Engineer: The target is a DUF3168 domain-containing protein: MSAELAFQAGLLGHLSASPSVQGVFGHPARLFDRAPGGIAYPFVSLGRGESESADGDGVDLIEHRLTLHVWGRRDDADSVKTGIGALRKALRAGVPELDGAWRCVTCHVVYADVFSASDSRLLHALVRVRALIEAG

The starting binder is a nanobody, numbered sequentially along its chain: QVQLQESGGGLVQAGGSLRLSCAASGSVRNIAYMGWYRQAPGKEREFVAAITDNGFKDYRDSVKGRFTISRDNAKNTVYLQMNSLKPEDTAVYYCAALVARSDEYVQYWGQGTQVTVSS

Analyst: Every structure here is a computed model, and every binding outcome is a prediction drawn from those models.

Engineer: What does changing the binder's valine 28 to isoleucine and asparagine 30 to arginine do to its predicted affinity?

Analyst: It lowers it sharply. In CDR1, Val28 has no steady contact with the target, while Asn30 rests against the target's Glu50. The mutant cannot be placed confidently on the target, so there are no new contacts to interpret, and neither change can be blamed alone.

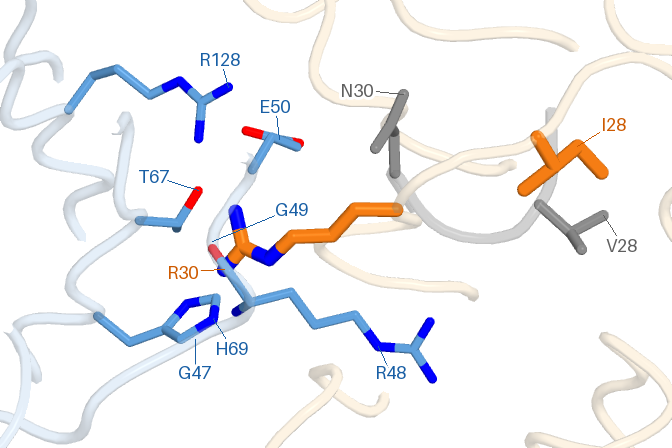
Valine 28 to isoleucine and asparagine 30 to arginine are laid onto the earlier pose near target Arg48 and Glu50, with old side chains gray, new ones orange and target residues blue. Each close-up shows one of several predicted models, with close polar atoms joined by dashes; the text goes by what most predictions agree on, which may be fewer bonds.

Engineer: Does a mutant with asparagine 30 to serine and serine 102 to glycine bind less well than the starting design?

Analyst: No, it is predicted to bind better, and both changes are kept. Ser30 only grazes the target's Glu50, and Gly102 in CDR3 keeps the backbone hydrogen bond that serine makes to the target's Arg128. Glycine may let the loop settle more comfortably, but the contacts don't show which change helps.

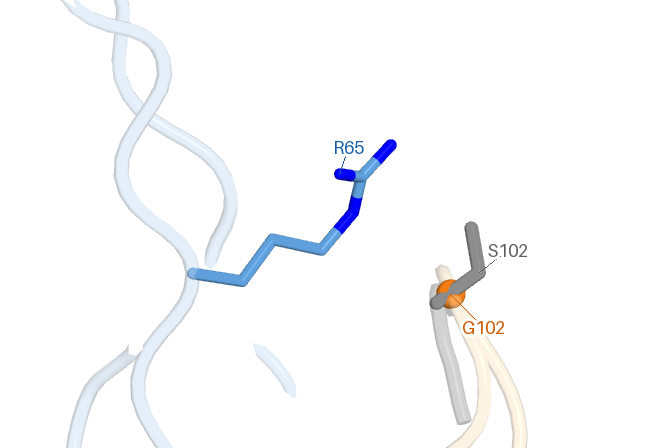
Serine 102 to glycine is shown with target Arg65.

Engineer: Will the target be bound less tightly after changing aspartate 53 to serine?

Analyst: Yes, far less tightly, by prediction. Asp53 in CDR2 lies against the target's Gly47 and Arg48, hydrogen bonding to the backbone of that arginine and to target His69. With serine, no reliable pose emerges. A shorter, uncharged side chain probably cannot maintain both bonds.

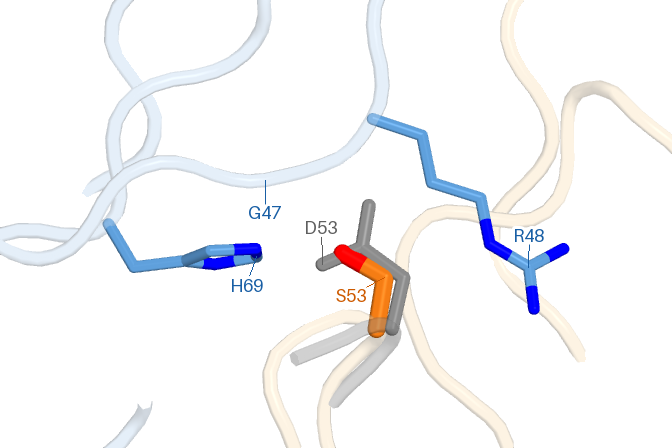
Aspartate 53 to serine is laid onto the earlier pose beside target Gly47, Arg48 and His69.

Engineer: What does tyrosine 33 to valine do to the binder's affinity?

Analyst: It raises the predicted affinity, and this becomes the best design so far. Tyr33 in CDR1 leans on the target's His124, whereas valine lightly brushes the target's His69, His124 and Leu126. No strong new contact explains the gain, though a compact side chain may fit this stretch of strands more easily than a ring.

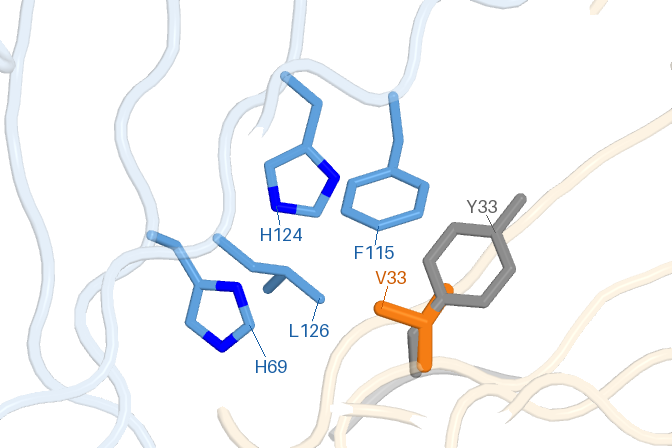
Tyrosine 33 to valine is shown among target His69, Phe115, His124 and Leu126.

Engineer: Does the mutant with glycine 102 to alanine and aspartate 103 to glutamate bind less well than the best design so far?

Analyst: Yes, it is predicted to bind less well. Beforehand, the binder's Gly102 backbone hydrogen bonds to target Arg65 and Arg128, and its Asp103 forms salt bridges with target Arg65 and Arg130. Ala102 keeps only the Arg65 bond, although the binder's Arg101 backbone picks up Arg128. Glu103 still touches target Val110 but makes neither bridge, and the binder's Phe56 leaves target Ala35. The lost bridges are a plausible cause, but this mutant doesn't separate the two changes.

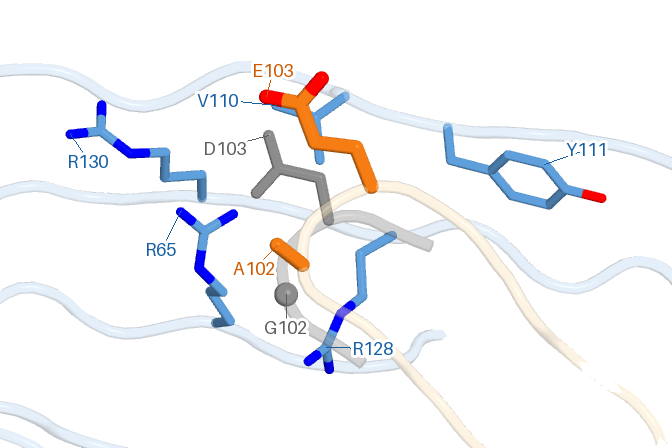
Glycine 102 to alanine and aspartate 103 to glutamate are shown with target Arg65, Val110, Arg128 and Arg130.

Engineer: Will the target be held less tightly after changing serine 30 to aspartate?

Analyst: No, about as tightly in the predictions, so serine stays. Its light touch on the target's Glu50 gives way to two negative charges close together, and the binder's Phe56 loses contact with target Ala35. Water may screen the repulsion enough to make it cheap.

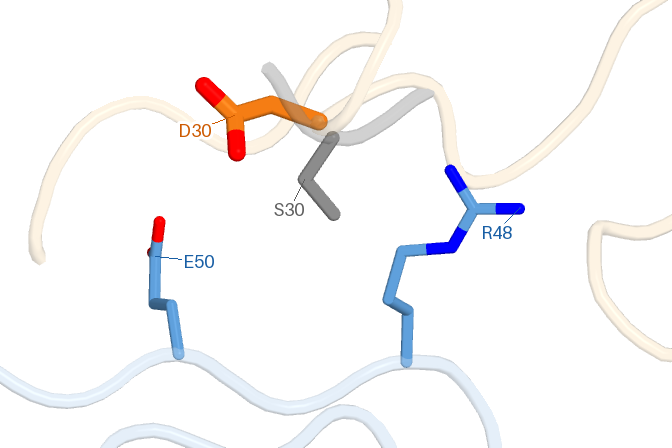
Serine 30 to aspartate is shown near target Arg48 and Glu50.

Engineer: What does glycine 102 to asparagine do to affinity?

Analyst: Nothing meaningful; predicted affinity holds steady, and glycine stays. Both residues hydrogen bond to the target's Arg65 and Arg128 through the backbone, which may be why adding this side chain matters so little.

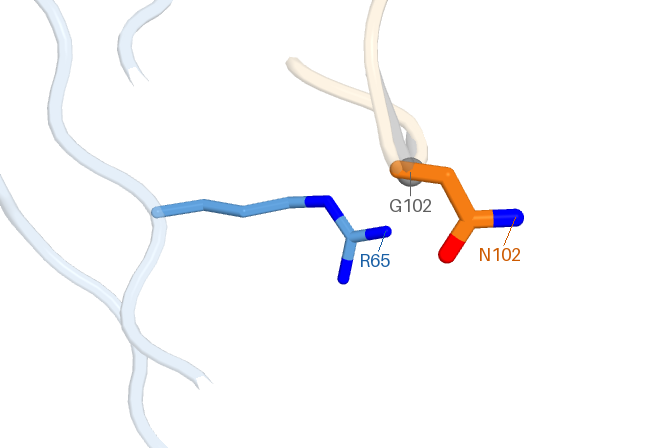
Glycine 102 to asparagine is shown beside target Arg65.

Engineer: Does the mutant with aspartate 58 to glycine and aspartate 103 to glutamate bind less well than the best design so far?

Analyst: Yes, predicted binding is much weaker. Asp58 in CDR2 sits against the target's Trp71 and Leu122 and hydrogen bonds to its Ser120. Glycine removes that side chain, while glutamate lengthens the one bridging target Arg65 and Arg130. The mutant has no dependable pose, perhaps because two separate parts of the interface are disturbed at once.

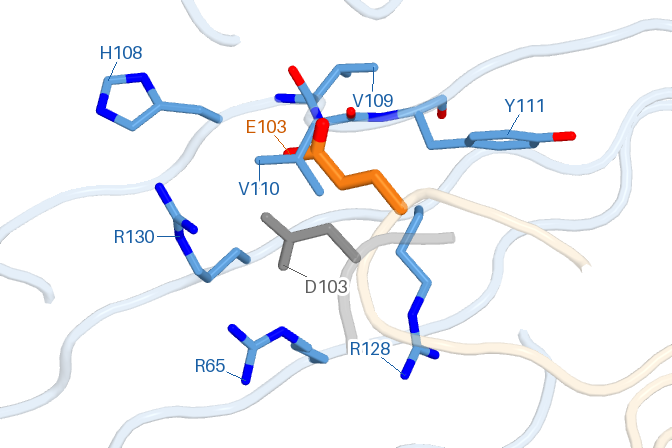
Aspartate 103 to glutamate is laid onto the earlier pose near target Arg65, Val110 and Arg130.

Engineer: Will the target be bound less tightly after changing tyrosine 105 to tryptophan?

Analyst: Yes, the prediction is far looser binding. Tyr105 in CDR3 lies against the target's Thr67, Tyr111, Leu126 and Arg128, and hydrogen bonds to that threonine. Tryptophan keeps those neighbors and adds target Val127, but loses the hydrogen bond. Elsewhere, the binder's Asp61 stops packing against target Arg121, and its Lys64 comes near that like charge. The larger ring may crowd the site and shift the binder.

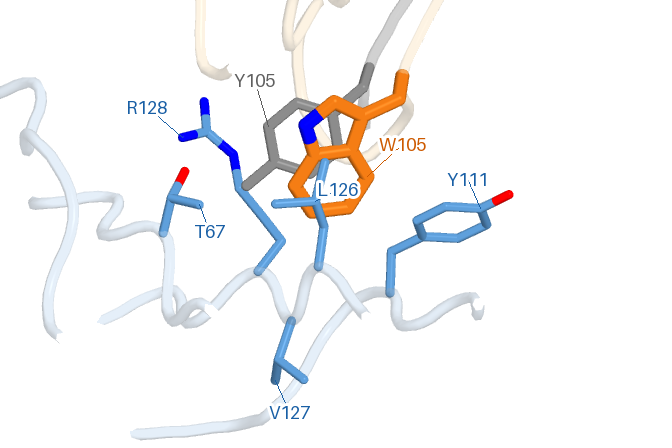
Tyrosine 105 to tryptophan is shown with target Thr67, Tyr111, Leu126, Val127 and Arg128.

Engineer: What does tyrosine 105 to phenylalanine do to affinity?

Analyst: Computed affinity stays about level, so the change isn't kept. Phenylalanine meets the same four target residues without the hydrogen bond to Thr67, and the binder's Val33 settles against target Leu126. This suggests that the hydroxyl adds little, and that losing its bond is unlikely to explain the tryptophan result.

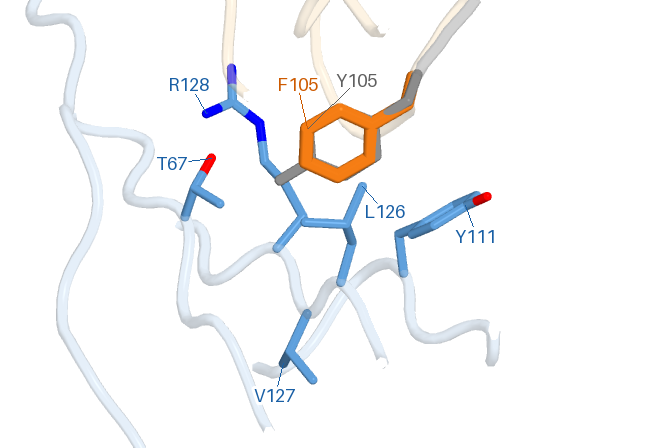
Tyrosine 105 to phenylalanine is shown with target Thr67, Tyr111, Leu126 and Arg128.

Engineer: Does the arginine 29 to histidine mutant bind less well than the best design so far?

Analyst: No, it is expected to bind about as well, and arginine stays. Arg29 in CDR1 makes a backbone hydrogen bond to the target's Arg48, while histidine only skims the target's Arg48 and Glu50. That bond appears to be dispensable.

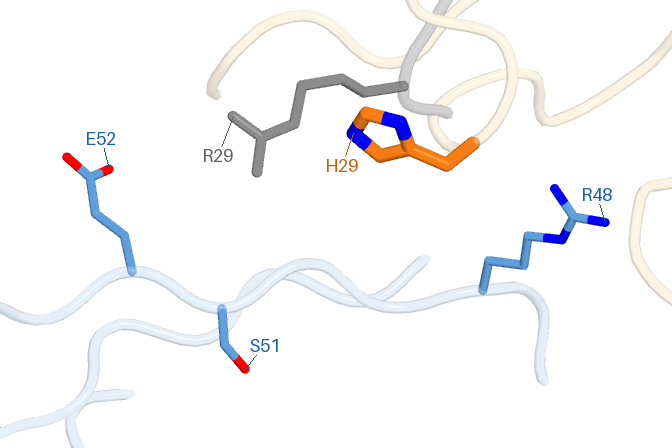
Arginine 29 to histidine is shown near target Arg48, Ser51 and Glu52.

Engineer: Will the target be bound less tightly after aspartate 103 to glutamate alone?

Analyst: Yes, much less tightly in the model. Glutamate keeps the contact with target Val110 and the salt bridge to target Arg130, but loses the bridge to target Arg65. The charge is unchanged, so the extra carbon probably puts it out of position to engage both arginines. The contacts don't explain why the drop is milder when Ala102 accompanies it.

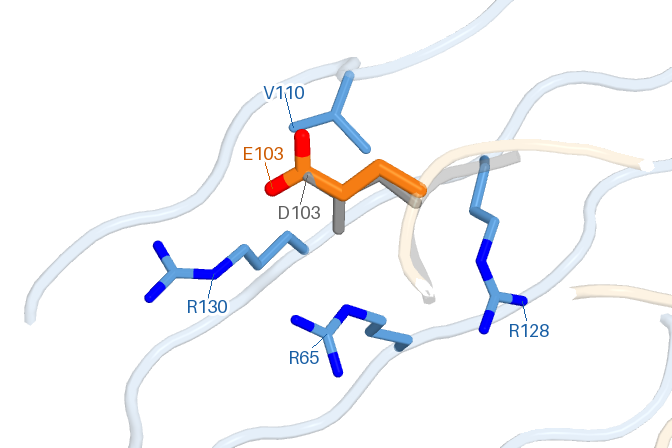
Aspartate 103 to glutamate is shown with target Arg65, Val110, Arg128 and Arg130.

Engineer: What do aspartate 103 to glycine and glutamate 104 to arginine together do to affinity?

Analyst: They lower predicted affinity steeply, leaving no trustworthy pose. Glycine removes the side chain behind both salt bridges, and arginine replaces the binder's Glu104, which rests on target Tyr111. Trading two negative charges for a positive one probably suits this arginine-rich patch poorly, though each change's share is unknown.

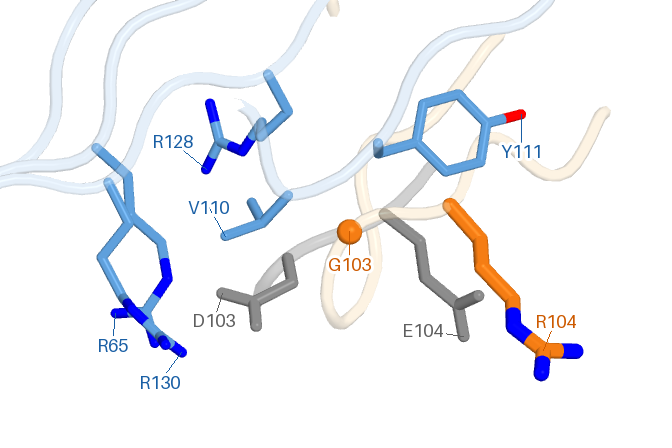
Aspartate 103 to glycine and glutamate 104 to arginine are laid onto the earlier pose near target Arg65, Tyr111 and Arg130.

Engineer: Does the aspartate 103 to glutamine mutant bind less well than the best design so far?

Analyst: Yes, far less well, by prediction. Glutamine still touches the target's Val110, but a neutral amide cannot form salt bridges with the target's Arg65 and Arg130. Together with the glutamate result, this suggests that the site needs a negative charge on a short side chain.

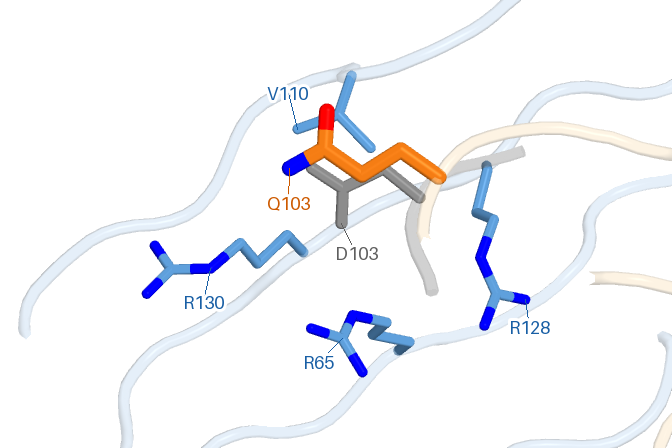
Aspartate 103 to glutamine is shown beside target Arg65, Val110 and Arg130.

Engineer: Will the target be held less tightly after changing alanine 100 to serine?

Analyst: Yes, modeled binding is weaker. Ala100 in CDR3 makes only glancing contact with the target's Glu50 and Arg128. Serine gains a hydrogen bond to that glutamate, while the binder's Lys64 ends up near the like charge of target Arg121. The new bond may not repay the cost of stripping water from the polar groups involved.

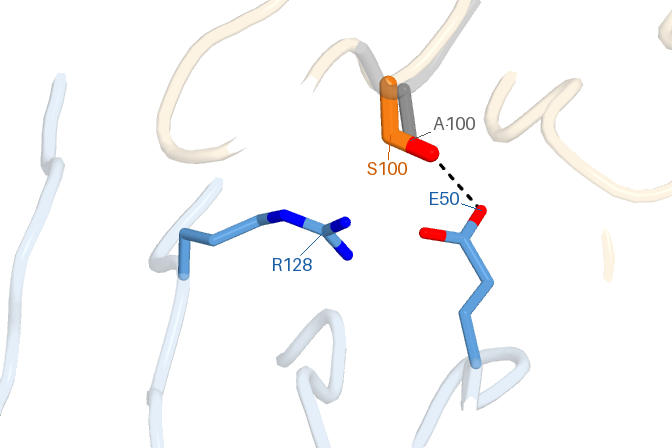
Alanine 100 to serine is shown with target Glu50 and Arg128.

Engineer: What does aspartate 53 to leucine do to affinity?

Analyst: It greatly lowers predicted affinity, and the binder cannot be positioned with confidence. Leucine branches much as aspartate does, but its side chain cannot hydrogen bond to the target's His69 or Arg48 backbone. Since serine also fares badly, the site seems to need both aspartate's reach and its polar end.

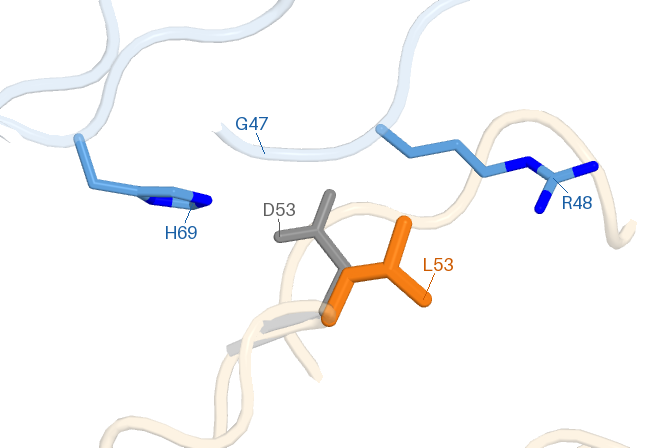
Aspartate 53 to leucine is laid onto the earlier pose beside target Gly47, Arg48 and His69.

Engineer: Does the tyrosine 105 to isoleucine mutant bind less well than the best design so far?

Analyst: No, it is predicted to bind better, and the change is kept. Isoleucine gives up the target's Thr67, retains its Tyr111, Leu126 and Arg128, and reaches its Phe115. The binder's Ala32 and Val33 close against target Leu126, and its Arg29 gains a salt bridge with target Glu52. Meanwhile, binder Phe56 loses target Ala35, and binder Asp58 loses target Trp71. A smaller, branched hydrophobic side chain may let the binder seat better, which fits the neutral result for phenylalanine and the poor one for tryptophan.

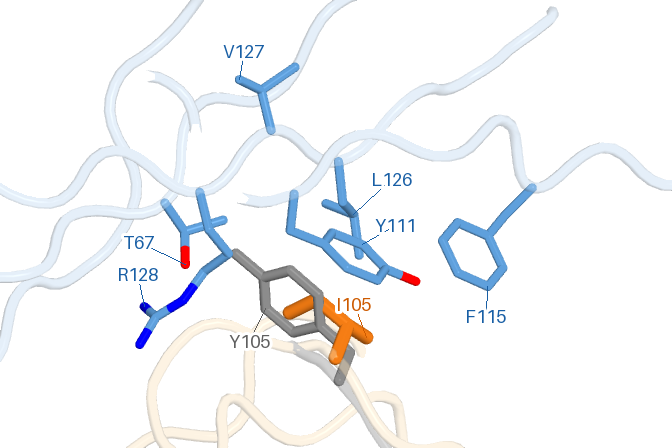
Tyrosine 105 to isoleucine is shown with target Thr67, Tyr111, Phe115, Leu126 and Arg128.

Engineer: Which design ranks highest overall?

Analyst: The one combining asparagine 30 to serine, tyrosine 33 to valine, serine 102 to glycine and tyrosine 105 to isoleucine. It is predicted to bind far better than the start, with a confidently modeled interface.

Its sequence is: QVQLQESGGGLVQAGGSLRLSCAASGSVRSIAVMGWYRQAPGKEREFVAAITDNGFKDYRDSVKGRFTISRDNAKNTVYLQMNSLKPEDTAVYYCAALVARGDEIVQYWGQGTQVTVSS

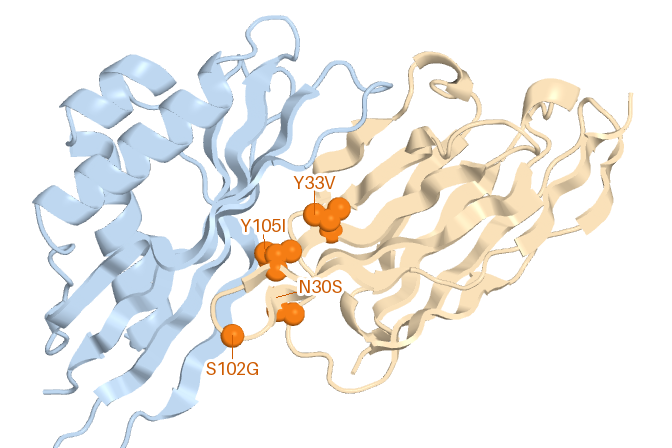
The whole final complex is shown with the target pale blue, the binder pale orange and the side chains that differ from the start as orange spheres.

Engineer: What does this target want from a binder?

Analyst: The predictions favor two binder aspartates: Asp53, hydrogen bonding to the target's His69 and Arg48 backbone, and Asp103, bridging the target's Arg65 and Arg130. Around the target's Leu126 they favor compact hydrophobic side chains, namely the binder's Val33 and Ile105. Binder Ser30 and Gly102 are favored as a pair, though positions 29, 30 and 102 each tolerate an alternative.

The modeled interface also uses binder Phe56 against target Phe43, Trp71 and Leu122, binder Leu98 against target Phe115 and Leu126, hydrogen bonds from binder Asn54 and Asp58, and salt bridges from framework Arg60 and Asp61. None of these is changed alone, so their individual weight is unknown.

The predictions argue against replacing Asp53 or Asp103, even with glutamate at 103, and against tryptophan at 105 or serine at 100, where an added contact comes with weaker computed binding.